The target was a polymerase beta nucleotidyltransferase domain-containing protein from Carboxydocella, possibly a single domain of it.

Target sequence: MSKESIYSLEDIKNKLEPIFRKFGLKRAAVFGSYARKEASMSSDVDLLVLLDDTFELEKYLKFEAAVKRALKKNVDILEYRCINPVMRDDILKEAIEIYGNKRQENTPGNS

Starting nanobody, numbered sequentially along the chain: QVQLVESGGGLVQTGGSLRLSCAASGRTYYIYAMGWFRQAPGKEREFVSSIRWNDGSTFYANSVKGRFTISRDNAKNTVYLQMNSLKAEDTAVYYCAALRSRFFVVTVEESYAYWGQGTQVTVSS

In silico complex, binder last:
Amino acid sequence: MSKESIYSLEDIKNKLEPIFRKFGLKRAAVFGSYARKEASMSSDVDLLVLLDDTFELEKYLKFEAAVKRALKKNVDILEYRCINPVMRDDILKEAIEIYGNKRQENTPGNS
Amino acid sequence: QVQLVESGGGLVQTGGSLRLSCAASGRTYYIYAMGWFRQAPGKEREFVSSIRWNDGSTFYANSVKGRFTISRDNAKNTVYLQMNSLKAEDTAVYYCAALRSRFFVVTVEESYAYWGQGTQVTVSS
């Protein structure tokens, strides 16, 4: 790792937080090599997101473009609701929340 | 980076059957759906079948409904295309493809981000 930047999780959080607010995200987390602290300069950022019902293809593409522009890196985006069930536990176990409520319960009948 | 490898193509007589396989590797947690497309010589590549990874819902082109069945093995990150009652018109290179987001259409070629190299299916009389 010579001169090319490998973002810290705090760097990623700070760069993306304005975008998450602009697009109305509920939650976001990092997983993959950045979450495991194994990232190299060529590593993509793996982003896990909770999107609201206002998202459709155009808004999603704008969001994706904004995130990639802010990090000046390839960013792969996965929605919580779209996680392959076979891999769900592994992904959620390593995920580190960077936006929204970390473990806030949204239990039926509690709010 | 998702890599897709097709297998199971070959030569078969009209009325016969073949089973295609497509194994996904690499960053497979980004796969929302997998599908099959085919391209006959001199024709555009066309949709054949797809399956959503999360709920297993399936989609078929009208030309293959009732004859082809798509299925998946979640543990092996593999999809299968069982092709029965094959016709000369089914002769083509069959491509496996993967789609990474629910916002794209599972029957539309342009929605698919990752592609295999293709496997030849030839149906002769």

Every structure and outcome here came from a computer's prediction, and none from a measurement at the bench.

## Round 1: Position 29

We began in the binder's CDR1 with Y29→W. The tyrosine had rested against the target's F31, M87 and I91. Predicted binding was essentially unchanged, so the starting design remained the parent. Tryptophan met the same hydrophobic patch, and its larger ring apparently added little. Elsewhere, binder R100 lost its salt bridge to target E64.

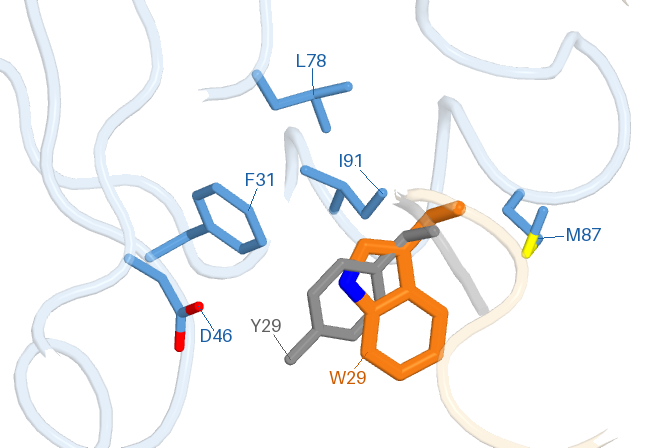
Y29→W beside target F31, M87 and I91, with the old side chain gray, the new one orange and the target's residues blue. In every panel, a dashed line is a polar contact in that particular model; some don't hold up in repeat predictions, and the text doesn't count them.

## Round 2: Position 30

Next door came Y30→D. This tyrosine had lain against target F31, D46, D76, I77 and L78, hydrogen bonding to D46 and the backbone of D76. The replacement was computed to be unfavorable and was dropped. No reliable pose emerged, but a short acid would plausibly give up the ring's packing while bringing negative charge toward the target's aspartates.

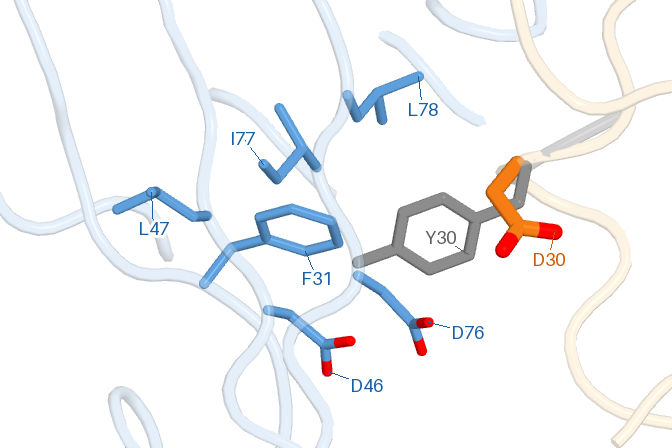
Y30→D with target F31, D46, D76, I77 and L78.

## Round 3: Position 53

Over in CDR2, W53→M replaced a tryptophan that had leaned on target N84. This was a predicted gain, and the variant became the parent. Methionine only grazed target P85, so new contacts hardly explained the result. Perhaps a slimmer, flexible side chain let the loop settle more comfortably.

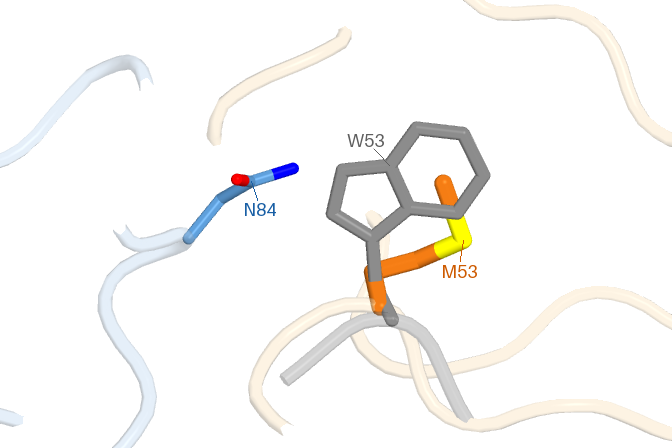
W53→M near target N84.

## Round 4: CDR1 and CDR3

Now Y29→L, R100→Y, F103→Y and F104→I arrived together. Y29 had covered its hydrophobic patch, and R100 had paired with target E64. F103 had nestled among target L51, F55, E56, L57, Y60 and E79, while F104 touched L57.

The variant was expected to be a weaker binder, and the parent stayed. Binder L29 added target L78, I104 kept L57, and Y103 hydrogen bonded to E79 but left L51. Binder Y100 found no lasting partner. The missing salt bridge may have mattered, though no replacement could be singled out.

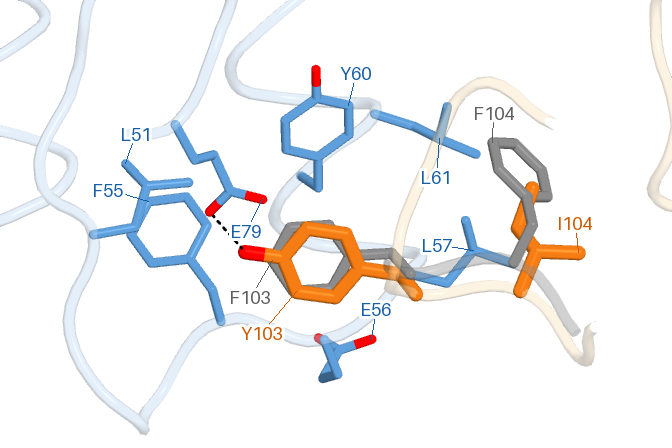
F103→Y and F104→I with target L51, F55, L57, Y60 and E79.

## Round 5: Position 103

Here F103→M came alone, at the phenylalanine spanning target L51, F55, E56, L57, Y60 and E79. It was computed to be neutral, and the parent kept its phenylalanine. Methionine let go of L51 and E79 but held the rest, suggesting that a flexible hydrophobic chain could do the ring's job.

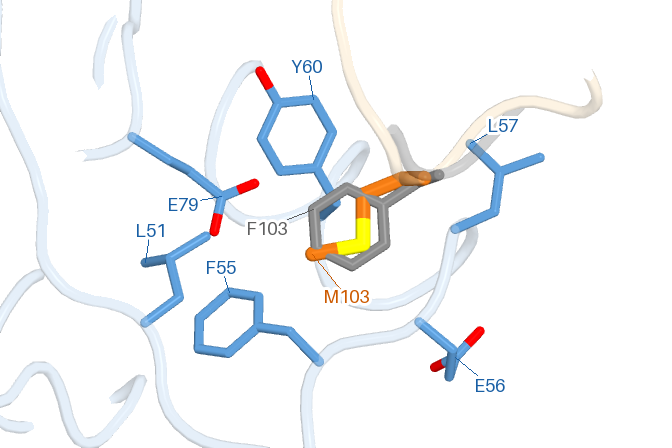
F103→M among target L51, F55, E56, L57, Y60 and E79.

## Round 6: Aromatic positions

This round combined Y29→F, Y30→S, Y32→M and F103→D. Y29 and Y30 had shared target F31, with Y30 also hydrogen bonding to D46. Y32 had touched target C82, and F103 had filled the site around L57 and Y60.

The set was predicted to diminish binding sharply and was discarded. The complex could not be placed with confidence. Removing several rings probably stripped away much of the packing, but the individual costs were unknown.

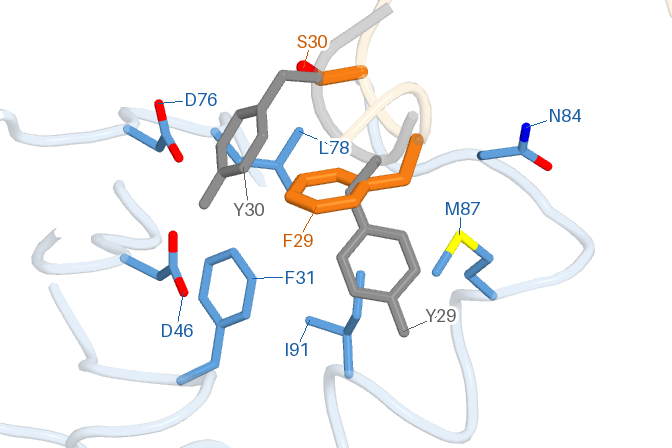
Y29→F and Y30→S near target F31, D46, D76, M87 and I91.

## Round 7: Position 29

With Y29→E, an acid took the place of the ring on target F31, M87 and I91. The result was a large predicted gain, and E29 was carried forward. Yet glutamate merely brushed target L78, M87 and I91, and the binder's R27 and R100 lost salt bridges to target D76 and E64, respectively. These contacts did not explain the gain, although they suggested that tight packing here was dispensable.

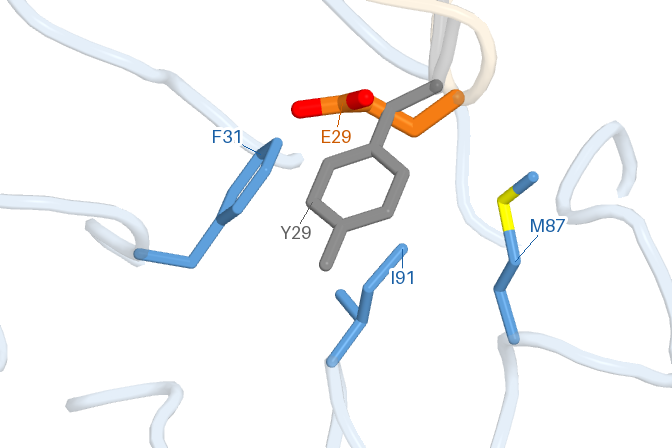
Y29→E beside target F31, M87 and I91.

## Round 8: CDR1 and CDR3

Next came R27→L, E29→L, S101→E and R102→Q. R27 had formed a salt bridge with target D46, and R102 with target E79 while also touching R81 and C82. E29 had skimmed its hydrophobic patch, and S101 target Y60.

Together they were computed to be strongly unfavorable, leaving the parent in place. There was no trustworthy pose to inspect. Losing arginines that faced target acids was a reasonable suspect, but so was giving up E29.

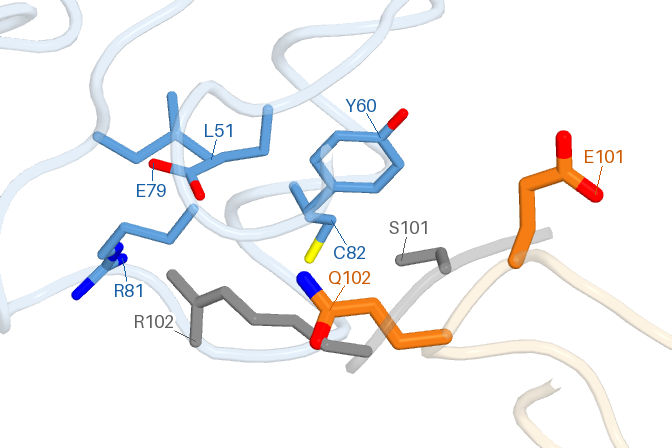
R102→Q and S101→E near target Y60, E79, R81 and C82.

## Round 9: Position 103

Consider F103→E, at the ring surrounded by target L51, F55, E56, L57, Y60 and E79. This variant was expected to be a far weaker binder and was set aside. Without a dependable pose, we could only infer the cause: a carboxylate would sit poorly among hydrophobic side chains and close to the target's glutamates. Methionine, which had been tolerated, raised neither problem.

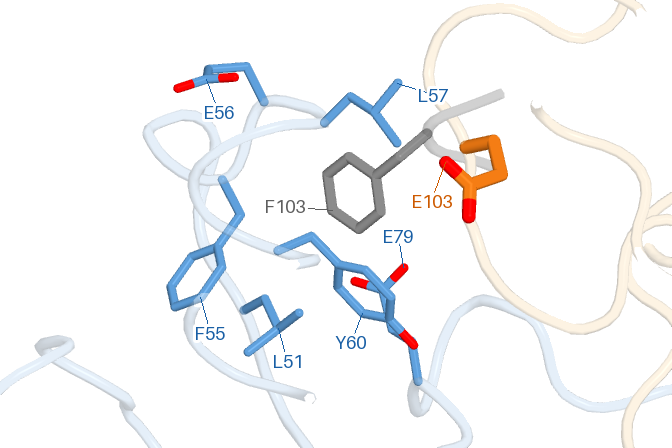
F103→E with target L51, F55, E56, L57, Y60 and E79.

## Round 10: Position 32

The replacement Y32→W enlarged a CDR1 ring that had touched target C82. A large predicted loss followed, so tyrosine stayed. Tryptophan still reached C82, and binder E29 drew closer to target M87 and I91. However, binder N54 lost its hydrogen bond to the backbone of target R81, and framework N74 came away from target N84. The extra bulk may have displaced these neighbors.

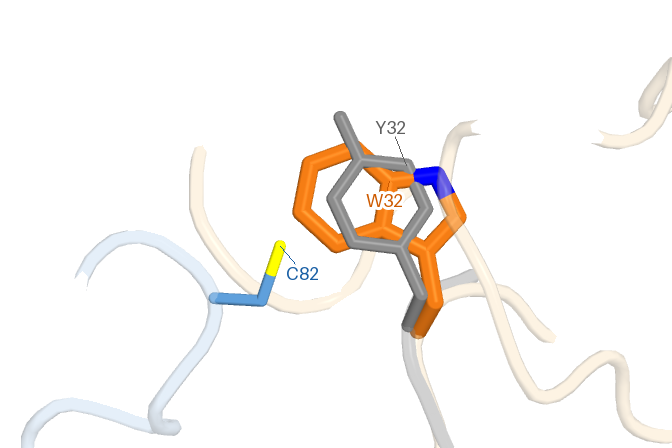
Y32→W beside target C82.

## Round 11: CDR1 and CDR3

The next set was E29→M, Y30→I, F103→I and F104→W. E29 had only light contacts, whereas Y30 had spread over target F31, D76, I77 and L78 and hydrogen bonded to D46. F103 and F104 had shared target L57.

The combination was predicted to diminish binding greatly and was not kept. Binder M29 reached target F31 and W104 held L57, but I30 retained only D76, and I103 lost L51, F55 and E79. Binder R100 switched from target D76, its partner in this parent, to E64. Thinner packing at 30 and 103 probably contributed.

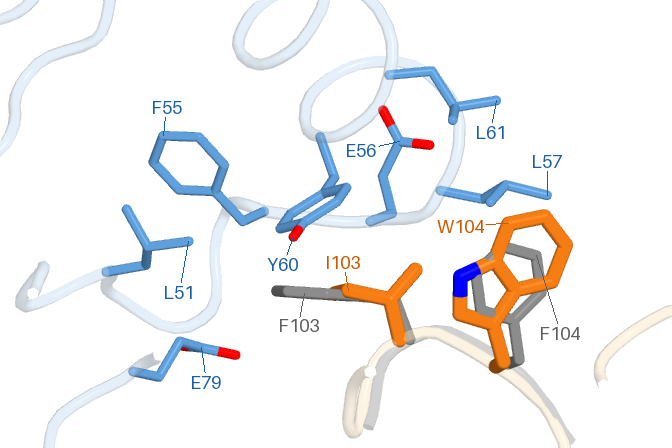
F103→I and F104→W with target L51, F55, L57, Y60 and E79.

## Round 12: CDR2 and CDR3

Then came M53→T, R100→T, S101→V and R102→E. M53 had brushed target N84 and P85, and S101 target Y60. R100 and R102 had made salt bridges with target D76 and E79, respectively.

This was a steep predicted loss, and the parent stood. No convincing complex was obtained. Removing both arginines and placing an acid opposite target E79 could have turned attraction into repulsion, though that effect was not isolated.

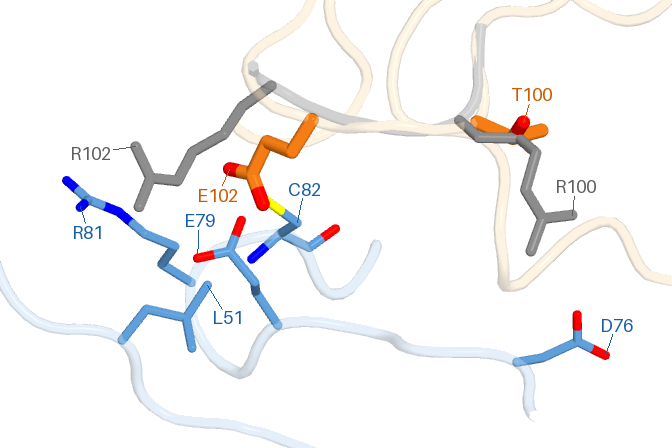
R102→E and R100→T near target D76, E79 and R81, with the variant laid onto the parent's pose.

## Round 13: CDR2 and CDR3

This time the replacements were N54→F, F103→M, F104→Y and E109→P. N54 had hydrogen bonded to the backbone of target R81 and touched C82. F103 had occupied its largely hydrophobic site, F104 had touched target L57, and E109 had no steady partner.

The set was computed to be favorable, and all four entered the new parent. Binder F54 lay against target R81 and C82, M103 covered F55, E56, L57 and Y60, and Y104 kept L57. Binder S101 settled onto target Y60, while P109 remained without a partner. Since F103→M alone had been neutral in an earlier parent, the benefit may have come from the other replacements or from the combination.

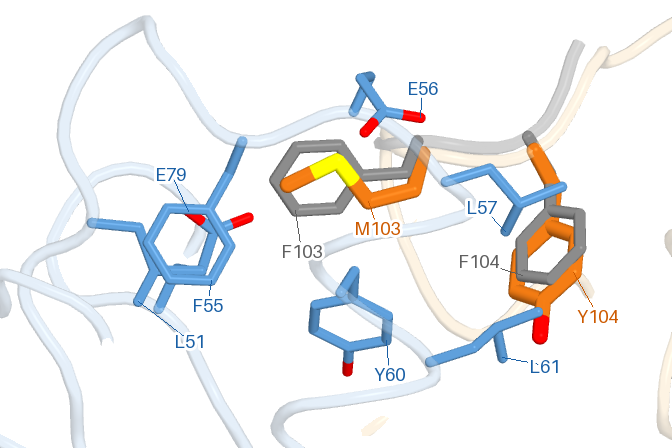
F103→M and F104→Y with target F55, E56, L57 and Y60.

## Round 14: CDR1 and CDR3

We moved on to R27→L, S101→L, R102→Y and Y104→R. The arginines had paired with target D46 and E79, while S101 and Y104 had rested on target Y60 and L57.

A much weaker binder was expected, and the parent was retained. The pose was too uncertain to read. As in round 8, both R27 and R102 had gone, which hinted at the value of their salt bridges without separating them from the other changes.

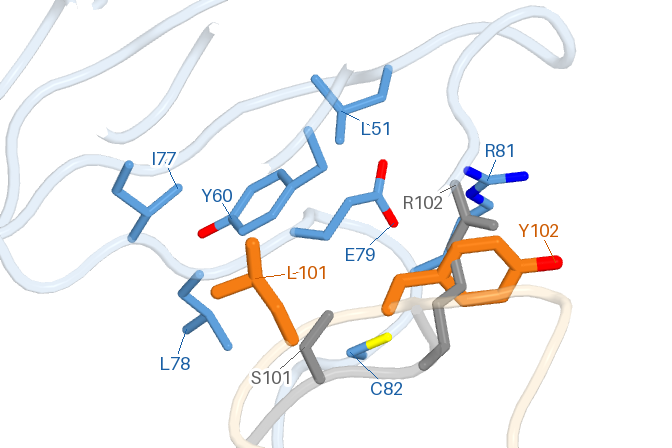
R102→Y and S101→L near target Y60, E79, R81 and C82.

## Round 15: Position 29

E29→N put a shorter, neutral amide where glutamate had lightly touched target F31, L78, M87 and I91. It was predicted to diminish binding, so E29 remained. Asparagine packed against target M87 and binder R27 regained target D76, while binder R102 slipped off target C82. Polarity alone was apparently not enough. Glutamate's charge or length may have mattered in a way the contacts did not reveal.

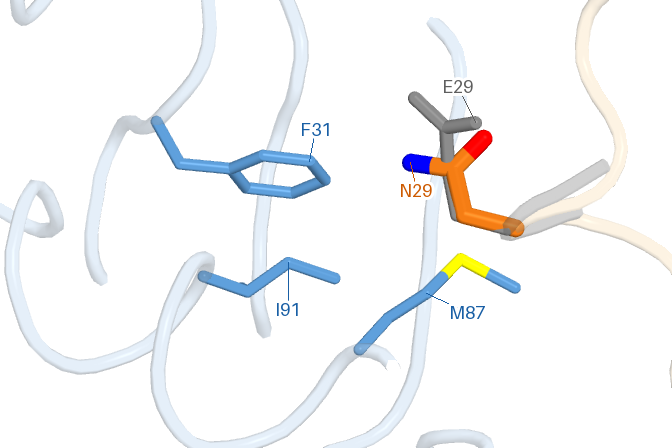
E29→N beside target F31, M87 and I91.

## Round 16: Positions 100 to 103

A stretch of CDR3 was rewritten by R100→S, S101→R, R102→P and M103→R. The original arginines had paired with target D76 and E79, and S101 and M103 had both touched target Y60.

The new loop was computed to be highly unfavorable and was dropped. Binder S100 had no stable contact, R101 paired with target E64, and P102 touched Y60 and E79. Binder R103 formed a salt bridge with target E79 and a hydrogen bond to the backbone of F55, but approached the positive R81. The new salt bridges seemingly could not offset the other changes, which included a proline that may have constrained the loop.

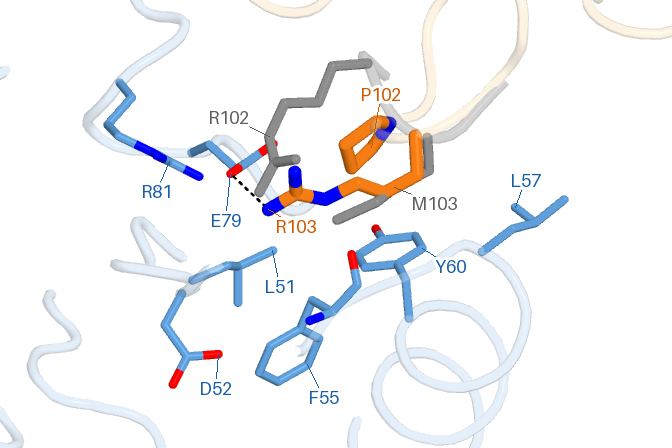
M103→R and R102→P with target F55, L57, Y60, E79 and R81.

## Round 17: Position 28

Back in CDR1, T28→V exchanged a threonine that grazed target M87 for a nonpolar residue of similar shape. Predicted binding held about level, and T28 stayed. Valine touched M87 just as lightly, and binder R27 picked up target D76. This position probably lay too near the edge to matter much.

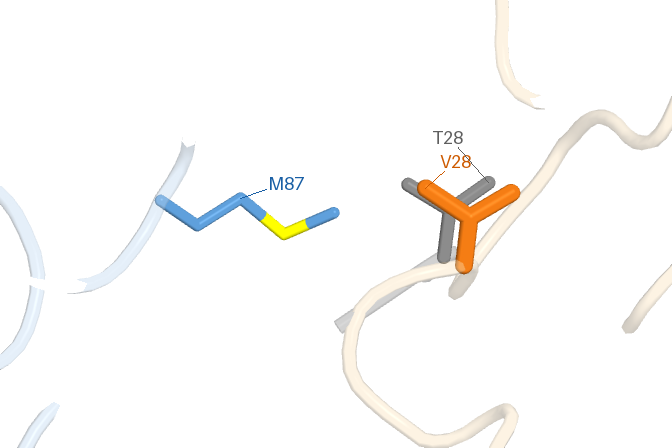
T28→V near target M87.

## Round 18: Position 32

Y32→R offered a long, positive side chain in place of the ring on target C82. It brought a large predicted loss and was not adopted. Arginine kept C82 and formed a salt bridge with target E79, but binder S101 lost its packing against target Y60. Since tryptophan had also fared badly, tyrosine's particular size and shape probably helped hold the neighboring loops in place.

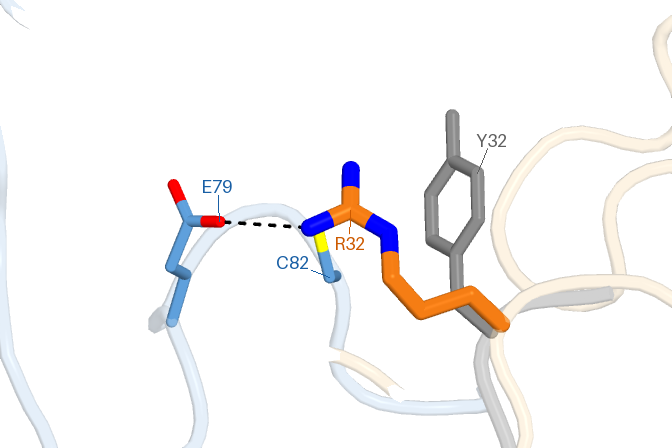
Y32→R with target E79 and C82.

## What the predictions favored

The best design overall came from round 13 and carried Y29→E, W53→M, N54→F, F103→M, F104→Y and E109→P. It had a confidently modelled interface and was expected to be a far stronger binder than the starting nanobody.

Final sequence: QVQLVESGGGLVQTGGSLRLSCAASGRTEYIYAMGWFRQAPGKEREFVSSIRMFDGSTFYANSVKGRFTISRDNAKNTVYLQMNSLKAEDTAVYYCAALRSRMYVVTVPESYAYWGQGTQVTVSS

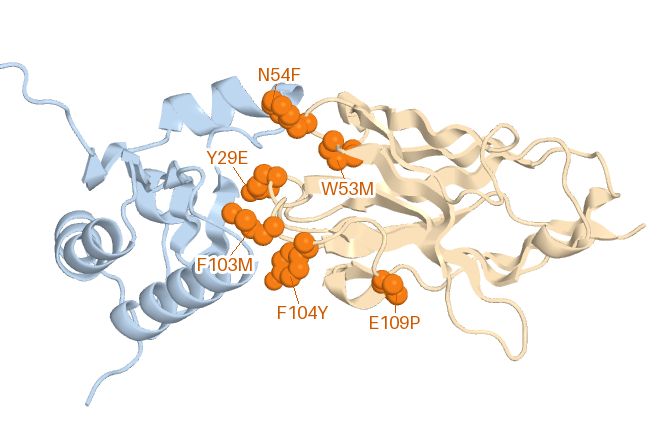
The whole final complex, with the target pale blue, the binder pale orange and the side chains that differ from the start as orange spheres.

For this target, the predictions favored keeping both CDR1 tyrosines: Y30, packed along the target's D76 to L78 strand and hydrogen bonded to D46, and Y32, against target C82. At binder position 103 they favored a hydrophobic side chain, phenylalanine or methionine, facing target F55, L57 and Y60. Binder R27, R100 and R102 paired with target D46, D76 and E79, and every set that removed any of them fared worse, although none was tested alone.

Around that core, the predictions preferred glutamate at binder position 29 and methionine at 53, despite their faint contacts. F54 against target R81 and C82, Y104 against target L57, and P109 were supported only as part of a group. Binder S101 on target Y60 and framework N74 on target N84 and V86 completed the interface.

The predictions argued against an acid at binder position 30 or 103, against tryptophan or arginine at 32, and against trading away established packing for a new salt bridge.